Scientist: The target is a thioredoxin family protein from a Gemmatimonadota bacterium, or possibly one domain of it.

Target sequence: MKRAIELVYFEGCPHAIVARERVAEAMRSCGLQEEWTEWDLMDAKTPDWAKRFGSPTVLVDGEDVTGAGPGASAMACRADGAPSTSVIVKALVDW

Starting nanobody, numbered sequentially along the chain: QVQLVESGGALVQPGGSLRLSCAASGFTVSDYTMRWYRQAPGKEREWVAGMKARTGSTSYEDSVKGRFTISRDDARNTVYLQMNSLKPEDTAVYYCNVRVGGEYWGQGTQVTVSS

Here is the predicted structure of the unmutated complex.
């Protein structure tokens, strides 16, 4: 079963690389291929909906795995950093 | 503040149809997974259907597949549960549910299917 995994980030955010590593780790632990979409907030092609989020935001099926949601940290480097691998795993397996 | 308000529950005959509504405020329904649960008298609350954020991917409990449809109206910030081919065993209080940091429930709406 394919899950829609997306990473929203910008290069200047120190937490982005940590988030990328944790997404990969979570997908491996769930037996999923390590494939996801990345949205660079500084890229002109990035859709407007993604700019409602801060860096890094991990979305599973369109939902921020932390539950924080859009708006609060839009276009910013998030103070709460990268979500933990366990939080990402929970989002990948829960309904 | 996050609020969910269900409506549309009624008394119907077996084979009938109902549409339940869950009006949401304090968050945008397309940003979160929206869920319907139900609780029959003397039973534990059980998950019925879910709709994922943004893409709107849906999933259903086996006993309702093909009869119930979850849908969403983003302009009205409202989630629906269309219930067709209703059976007495569908009798329950139906709740909508969301996790916006914390978990939130509506007050519930009573559906009674009686022969």
């Amino acid at each position: 079963m394919k899950r829609a995994i997306e990473l929203v980030y910008f290069e200047g955010c120190p937490h982005a690389i940590v988030a990328r590593e944790r997404v990969a780790e979570a997908m491996r632990s769930c037996g999923l291929q390590e494939e996801w979409t990345e949205w660079d907030l500084m890229d002109a092609k990035t859709p407007d909906w993604a700019k409602r989020f801060g860096s890094p935001t991990v979305l599973v099926d369109g939902e921020d795995v932390t539950g924080a949601g859009p708006g609060a940290s839009a276009m910013a480097c998030r103070a709460d950093g990268a979500p933990s691998t366990s939080v990402i795993v929970k989002a990948l397996v829960d309904w | 503040q996050v609020q969910l308000v269900e409506s549309g529950g009624a008394l119907v005959q077996p084979g009938g149809s109902l549409r339940l509504s869950c009006a949401a405020s304090g968050f945008t329904v397309s940003d979160y997974t929206m869920r319907w649960y139900r609780q029959a008298p003397g039973k534990e609350r059980e998950w019925v259907a879910g709709m994922k954020a943004r893409t709107g991917s849906t999933s259903y409990e086996d006993s309702v597949k093909g009869r119930f449809t979850i849908s969403r109206d983003d302009a009205r910030n409202t989630v629906y549960l269309q219930m067709n081919s209703l059976k007495p065993e569908d009798t329950a209080v139906y709740y909508c549910n969301v996790r916006v940091g914390g978990e939130y429930w509506g007050q519930g709406t009573q559906v009674t299917v009686s022969s």

Colleague: All structures and outcomes here come from a structural model, so they are likely but unverified predictions.

Scientist: What does Asp31→Asn do in the binder's CDR1?

Colleague: It is predicted to bind worse. Asp31 forms a salt bridge with target Arg52 and rests against target Pro70. With asparagine, the binder has no reliable pose. The two side chains are similar in size, so the missing negative charge is the likely cause.

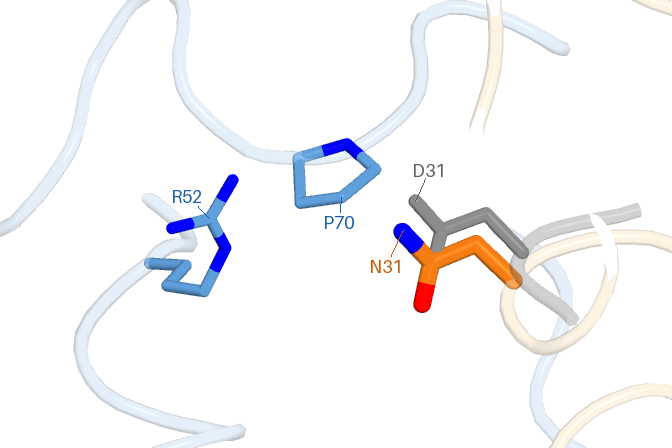
Asp31→Asn beside target Arg52 and Pro70, with the old side chain gray, the new one orange and target residues blue. Throughout, dashed lines are the polar contacts of just the one model drawn; a bond that most other predictions lack is treated as absent in the text.

Scientist: And Lys52→Pro, in CDR2?

Colleague: That ranks worse than the parent, the best design so far. Lys52 lies against target Asp61 and Trp95, close to the like charge of target Arg3. Proline removes that possible repulsion, but also the long side chain, and the model cannot place the variant with confidence.

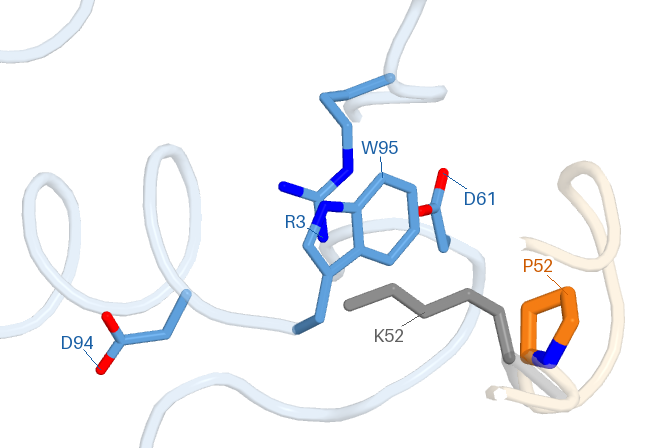
Lys52→Pro with target Arg3, Asp61, Asp94 and Trp95.

Scientist: How about Thr55→Ile, further along that loop?

Colleague: It ranks about the same, so threonine stays. Neither residue makes a lasting contact with the target, and the extra hydrophobic surface apparently has nothing to cover.

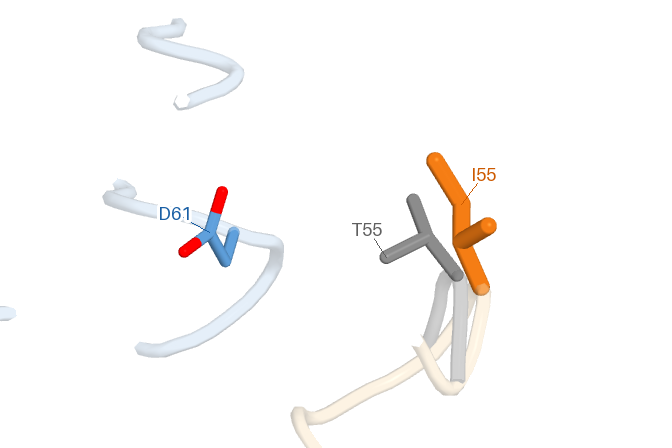
Thr55→Ile with target Asp61.

Scientist: What happens with Ala53→Pro, also in CDR2?

Colleague: This variant is predicted to bind more tightly and becomes the parent. Proline sits against target Gly62 and Glu63, just as alanine does, while binder Tyr32 trades its contact with target Glu63 for one with Gly69. Proline restricts the backbone, so it may hold CDR2 in a shape that suits this target loop.

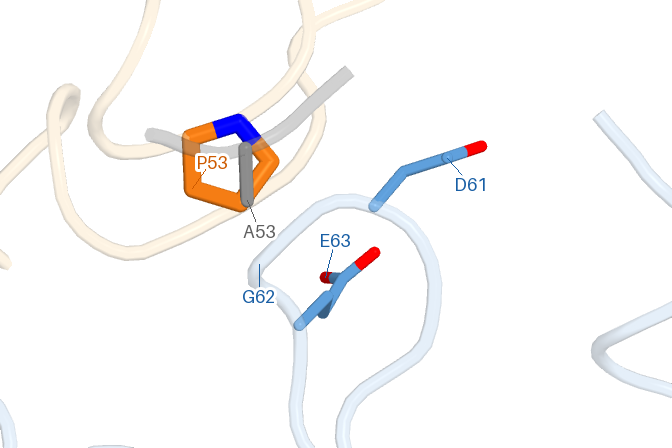
Ala53→Pro with target Asp61, Gly62 and Glu63.

Scientist: And its neighbor, Arg54→Leu?

Colleague: Predicted binding is far worse. Arg54 makes a salt bridge with target Glu6 and leans on target Trp49, whereas the leucine variant finds no convincing pose. Leucine is shorter and lacks arginine's flat, charged tip, so it probably cannot fill the same role.

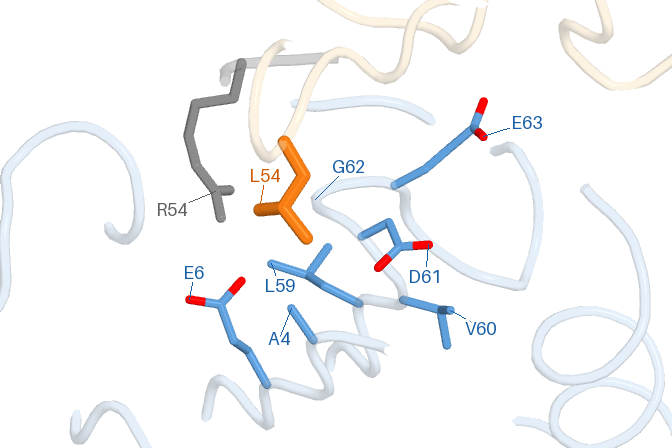
Arg54→Leu laid onto the parent's pose, with target Glu6 and Leu59 through Glu63.

Scientist: What about Gly101→Arg in CDR3?

Colleague: It is superior by the score and is carried forward. Glycine only grazes target Gly67. Arg101 forms a backbone-to-backbone hydrogen bond with that residue and rests on target Ala68. It makes no salt bridge here, so the benefit may come from a better-seated backbone and added packing.

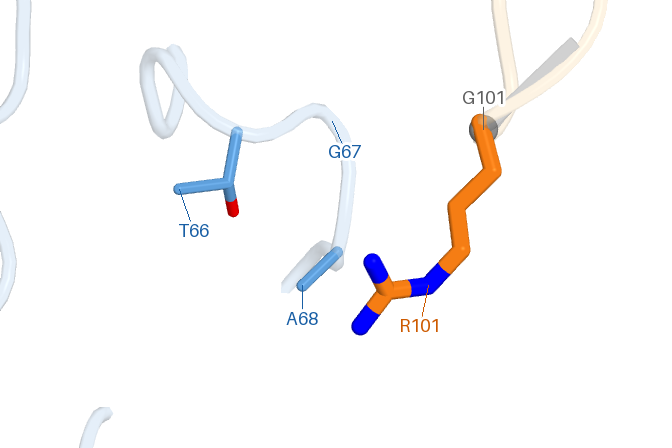
Gly101→Arg with target Thr66, Gly67 and Ala68.

Scientist: Suppose CDR1 takes Asp31→Tyr, Tyr32→Ile and Arg35→Phe together.

Colleague: The combination ranks worse. Tyr31 hydrogen bonds to the backbone of target Trp49 and packs against Trp49, Arg52, Phe53 and Pro70, but the salt bridge is gone. Ile32 only brushes target Glu63 and Gly69, where tyrosine sits against Gly69. Phe35 replaces arginine's hydrogen bond to the backbone of target Trp95 with packing, and binder Thr33 loses touch with that tryptophan. The new aromatic contacts seem not to repay the losses, though no single substitution can be blamed.

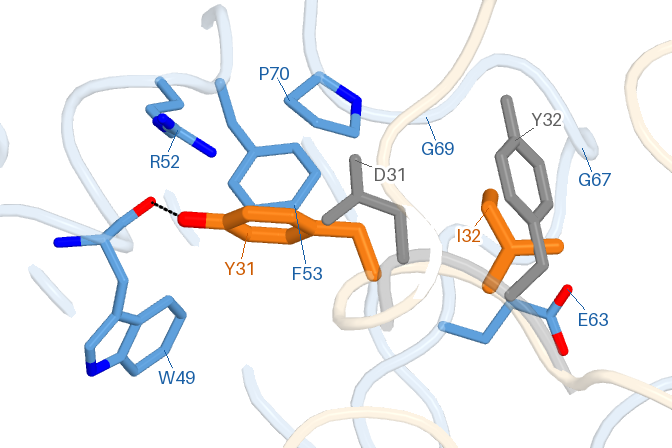
Asp31→Tyr and Tyr32→Ile with target Trp49, Arg52, Phe53, Glu63, Gly69 and Pro70.

Scientist: And Tyr32→Pro on its own?

Colleague: That is predicted to bind much more weakly. The tyrosine's packing against target Gly69 gives way to a faint contact with target Glu63. Glycine leaves the target backbone exposed for a broad ring to lie on, and proline probably cannot reach it. It may also distort CDR1.

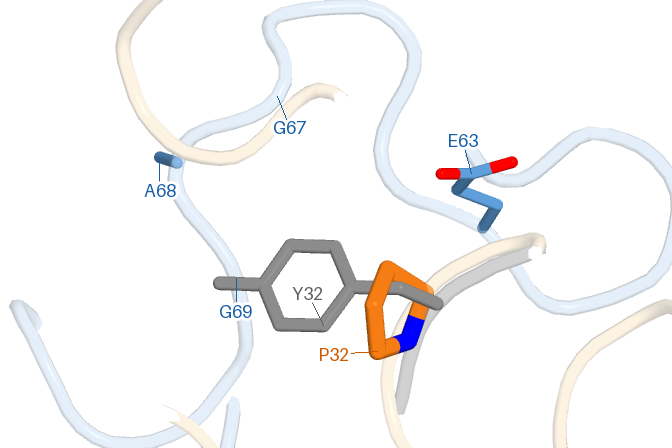
Tyr32→Pro with target Glu63 and Gly67 through Gly69.

Scientist: How does Lys52→His fare in CDR2?

Colleague: It is inferior by the score. In this parent, Lys52 has a salt bridge with target Asp61. Histidine keeps the packing on Asp61 and Trp95 and avoids the like charge near target Arg3, but loses that bridge. Binder Arg35 gains packing on target Trp95 and binder Arg99 a hydrogen bond to its backbone, apparently without compensating. With the proline result, this suggests the position needs a long, positive side chain.

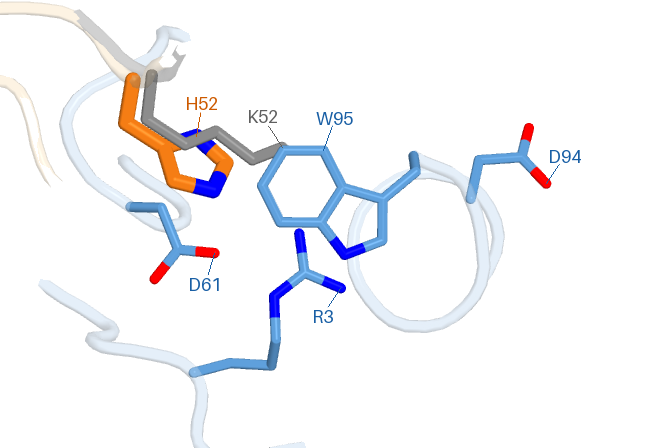
Lys52→His with target Arg3, Asp61, Asp94 and Trp95.

Scientist: What does Arg101→Tyr do in CDR3?

Colleague: The variant ranks worse. Tyrosine packs against target Gly67 and Ala68, but the backbone hydrogen bond to Gly67 disappears. Binder Tyr32 picks up a hydrogen bond to the backbone of target Gly69, which seems not to be enough. Glycine and tyrosine at 101 both lack the Gly67 bond and both trail arginine, so that bond may matter more than bulk.

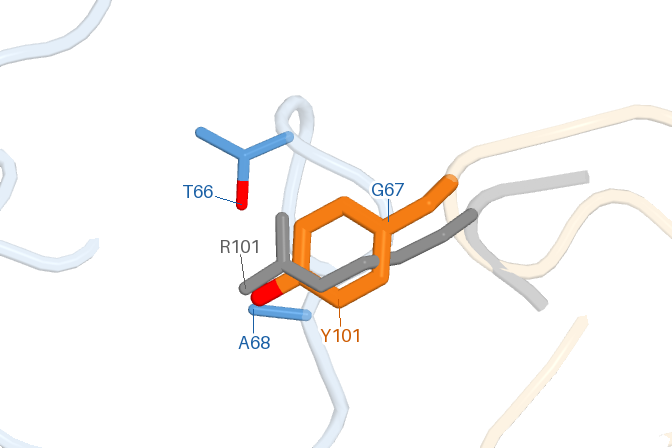
Arg101→Tyr with target Thr66, Gly67 and Ala68.

Scientist: What about one substitution in each CDR: Tyr32→Asn, Ser57→Leu and Val100→Thr?

Colleague: Together they are predicted to bind far worse. Asn32 gives up the packing on target Gly69 and scarcely meets target Glu63. Leu57 packs against target Trp95, which serine only skims, and Thr100 is as marginal at target Gly67 as valine. Binder Thr33 also loses its Trp95 contact, and binder Lys52 its salt bridge with target Asp61. The result fits a need for Tyr32, but doesn't isolate it.

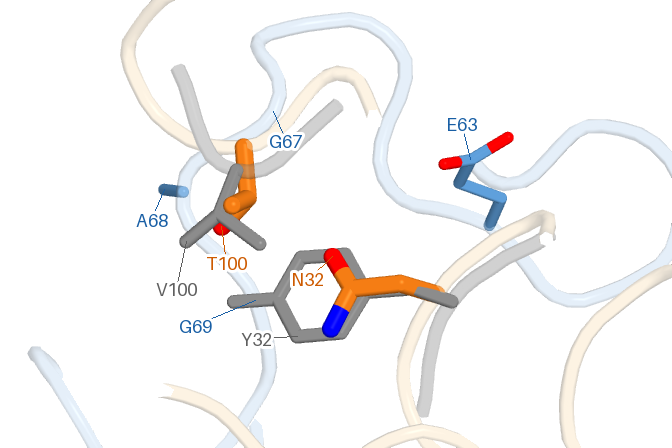
Tyr32→Asn and Val100→Thr with target Glu63 and Gly67 through Gly69.

Scientist: And Gly50→Ala, at the start of CDR2?

Colleague: The model predicts weaker binding. Glycine lightly touches target Trp95, while alanine has no consistent contact, and binder Thr33 and Ser59 both lose their packing on that tryptophan. The methyl group may disturb how Trp95 sits without offering a bond in return.

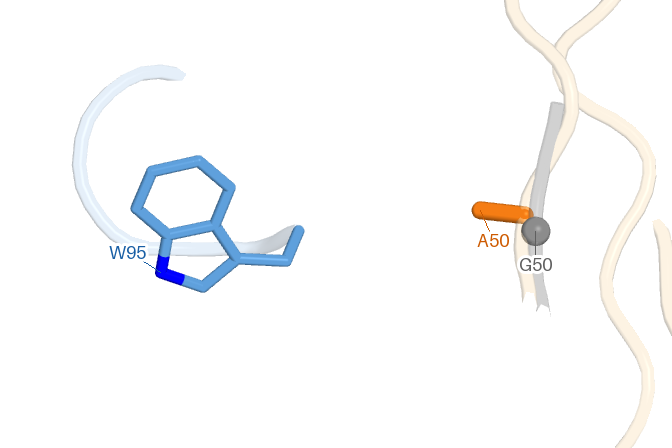
Gly50→Ala with target Trp95.

Scientist: Back in CDR1, what about Asp31→Gln?

Colleague: It ranks far worse. The aspartate's salt bridge to target Arg52 and its contact with Pro70 give way to a complex with no dependable pose. As with asparagine, a neutral amide seems a poor stand-in for the acid.

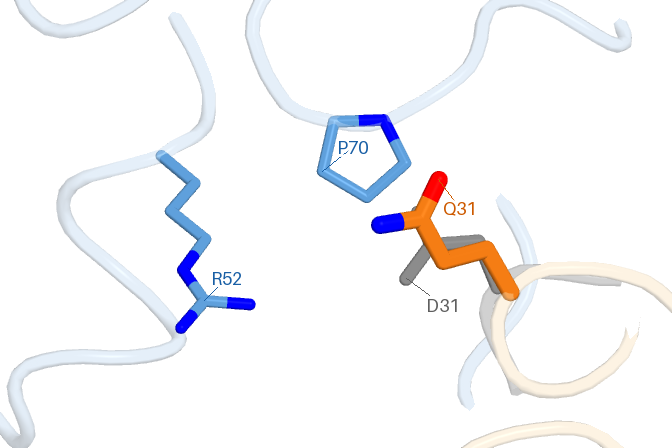
Asp31→Gln with target Arg52 and Pro70.

Scientist: What if CDR2 takes Gly50→Ser, Lys52→Arg and Ser59→Tyr at once?

Colleague: That variant is predicted to bind better, and all three substitutions enter the parent. Ser50 turns glycine's slight contact into a hydrogen bond with the backbone of target Trp95, and unlike alanine it has a hydroxyl to offer. Binder Arg52 still lies against target Asp61 and near Arg3, but its salt bridge goes to Glu63 instead of Asp61, and it swaps packing on Trp95 for a hydrogen bond to the backbone of Asp94. Tyr59 keeps serine's Trp95 contact, adds packing on target Met1 and hydrogen bonds to Asp61.

Elsewhere, binder Arg101 gains a salt bridge with target Asp80, and binder Thr33 loses its Trp95 contact. The richer polar network plausibly explains the gain, but the credit belongs to the group.

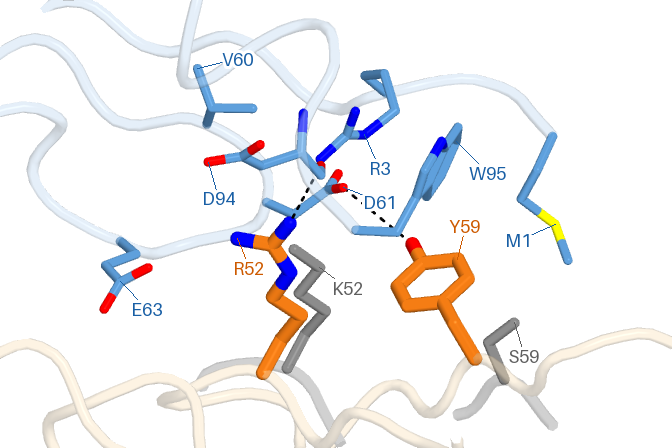
Lys52→Arg and Ser59→Tyr with target Met1, Arg3, Asp61, Glu63, Asp94 and Trp95.

Scientist: How does this parent take Asp31→Gly?

Colleague: It is far inferior by the score. Glycine has no side chain to pair with target Arg52 and only just reaches Pro70. Every replacement for Asp31 removes the charge and every such variant falls behind, which points to the salt bridge as an anchor.

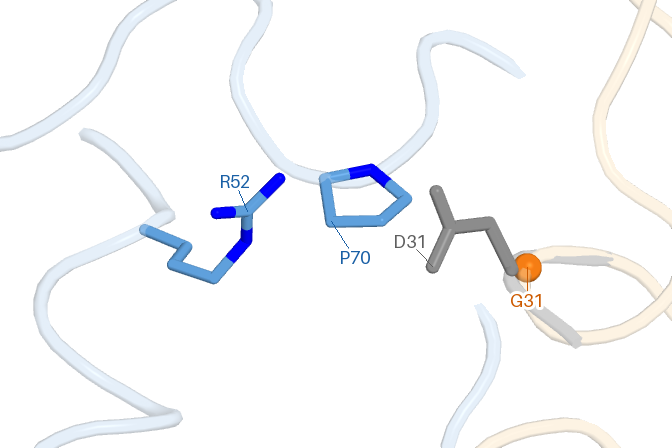
Asp31→Gly with target Arg52 and Pro70.

Scientist: And Tyr59→Gln in CDR2?

Colleague: It ranks better and becomes the parent. Glutamine keeps the packing on target Met1 and Trp95 and the hydrogen bond to Asp61, so the differences lie around it. Binder Arg35 gains packing on Trp95, framework Trp47 hydrogen bonds to the Trp95 backbone, and binder Arg52 adds a salt bridge with Asp61. That arginine loses its bond to target Asp94, and binder Arg54 loses its bridge to target Glu6. A slimmer, more flexible side chain may let its neighbors settle around Trp95.

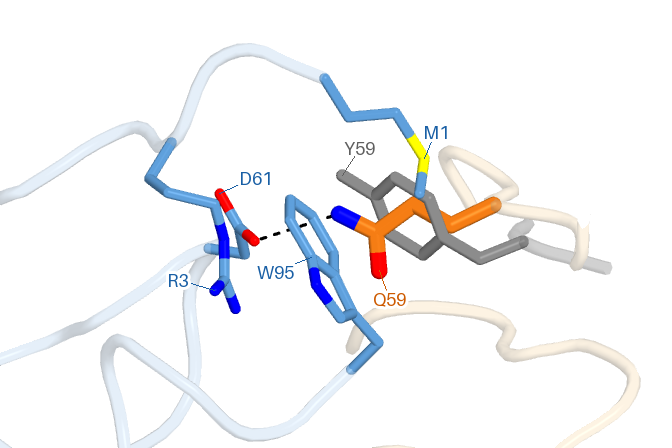
Tyr59→Gln with target Met1, Arg3, Asp61 and Trp95.

Scientist: What does Arg54→Lys do in the same loop?

Colleague: Predicted binding is much weaker. Lysine keeps arginine's packing on target Trp49 and even restores the salt bridge with Glu6. However, binder Trp47 loses its hydrogen bond to target Trp95, binder Arg52 its bridge to Glu63, and binder Gln59 its bond to Asp61. Since leucine also ranks far worse, neither hydrophobicity nor charge alone seems sufficient. Arginine's flat guanidinium group may help position the loop, though the contacts don't establish that.

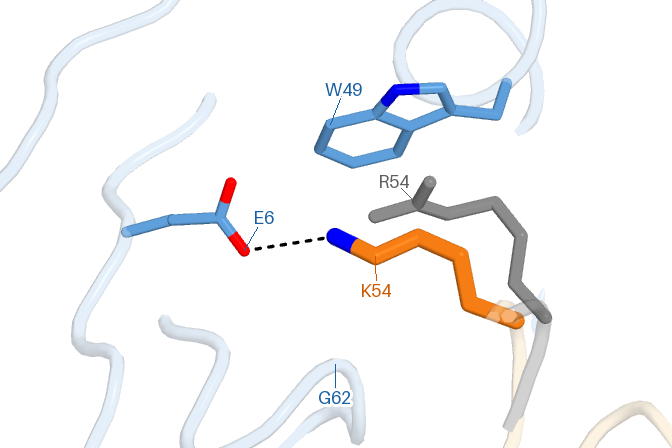
Arg54→Lys with target Glu6, Trp49 and Gly62.

Scientist: And Thr33→Ser in CDR1, with Arg52→Pro and Pro53→Ala in CDR2?

Colleague: This variant ranks far worse, so the parent stays. Ser33 keeps threonine's hydrogen bond to target Glu63 and adds one through the backbone. Ala53 packs on target Gly62 and Glu63 as proline does, and gains a backbone bond with Asp61. Binder Arg54 regains its bridge to target Glu6. But Pro52 merely rests on Asp61, without arginine's salt bridges to Asp61 and Glu63 or its hydrogen bond to the Trp95 backbone, and binder Gln59 loses its bond to Asp61. Earlier single substitutions disfavor both Pro52 and Ala53, so both may contribute, while the effect of Ser33 is unresolved.

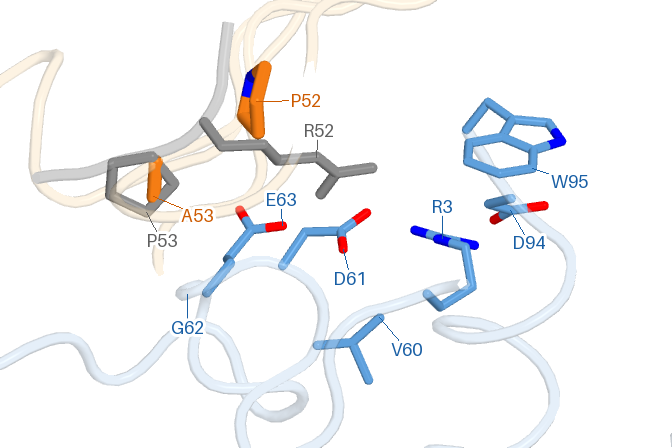
Arg52→Pro and Pro53→Ala with target Arg3, Asp61, Gly62, Glu63, Asp94 and Trp95.

Scientist: Which design is best overall?

Colleague: The one carrying Gly50→Ser, Lys52→Arg, Ala53→Pro, Ser59→Gln and Gly101→Arg. It ranks far better than the starting nanobody, and its interface is predicted with confidence.

Final sequence: QVQLVESGGALVQPGGSLRLSCAASGFTVSDYTMRWYRQAPGKEREWVASMRPRTGSTQYEDSVKGRFTISRDDARNTVYLQMNSLKPEDTAVYYCNVRVRGEYWGQGTQVTVSS

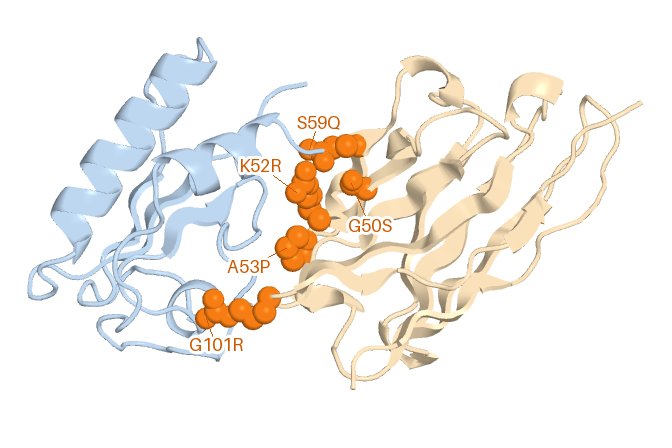
The whole final complex, with the target pale blue, the binder pale orange and the side chains that differ from the start as orange spheres.

Scientist: So what does this target want from a binder?

Colleague: The predictions favor aspartate at binder position 31, facing target Arg52, and tyrosine at 32, lying on target Gly69. In CDR2 they favor a long, positive side chain at 52 for target Asp61 and Glu63, despite Arg3 nearby, then proline at 53 against Gly62 and Glu63, and arginine at 54 against Trp49. Thr33 adds a hydrogen bond to target Glu63, and Arg101 in CDR3 pairs its backbone with target Gly67.

Around target Trp95 they favor packing combined with hydrogen bonds. Binder Arg35, Trp47, Ser50 and Arg52 all bond to its backbone, while Gln59 rests against it and bonds to target Asp61, though serine at 50 is never assessed alone.

The predictions argue against neutralizing position 31 or 52, putting proline at 32 or 52, alanine at 50, leucine or lysine at 54, or tyrosine at 101. They also caution against gaining one local contact at the expense of the network around target Asp61, Glu63 and Trp95.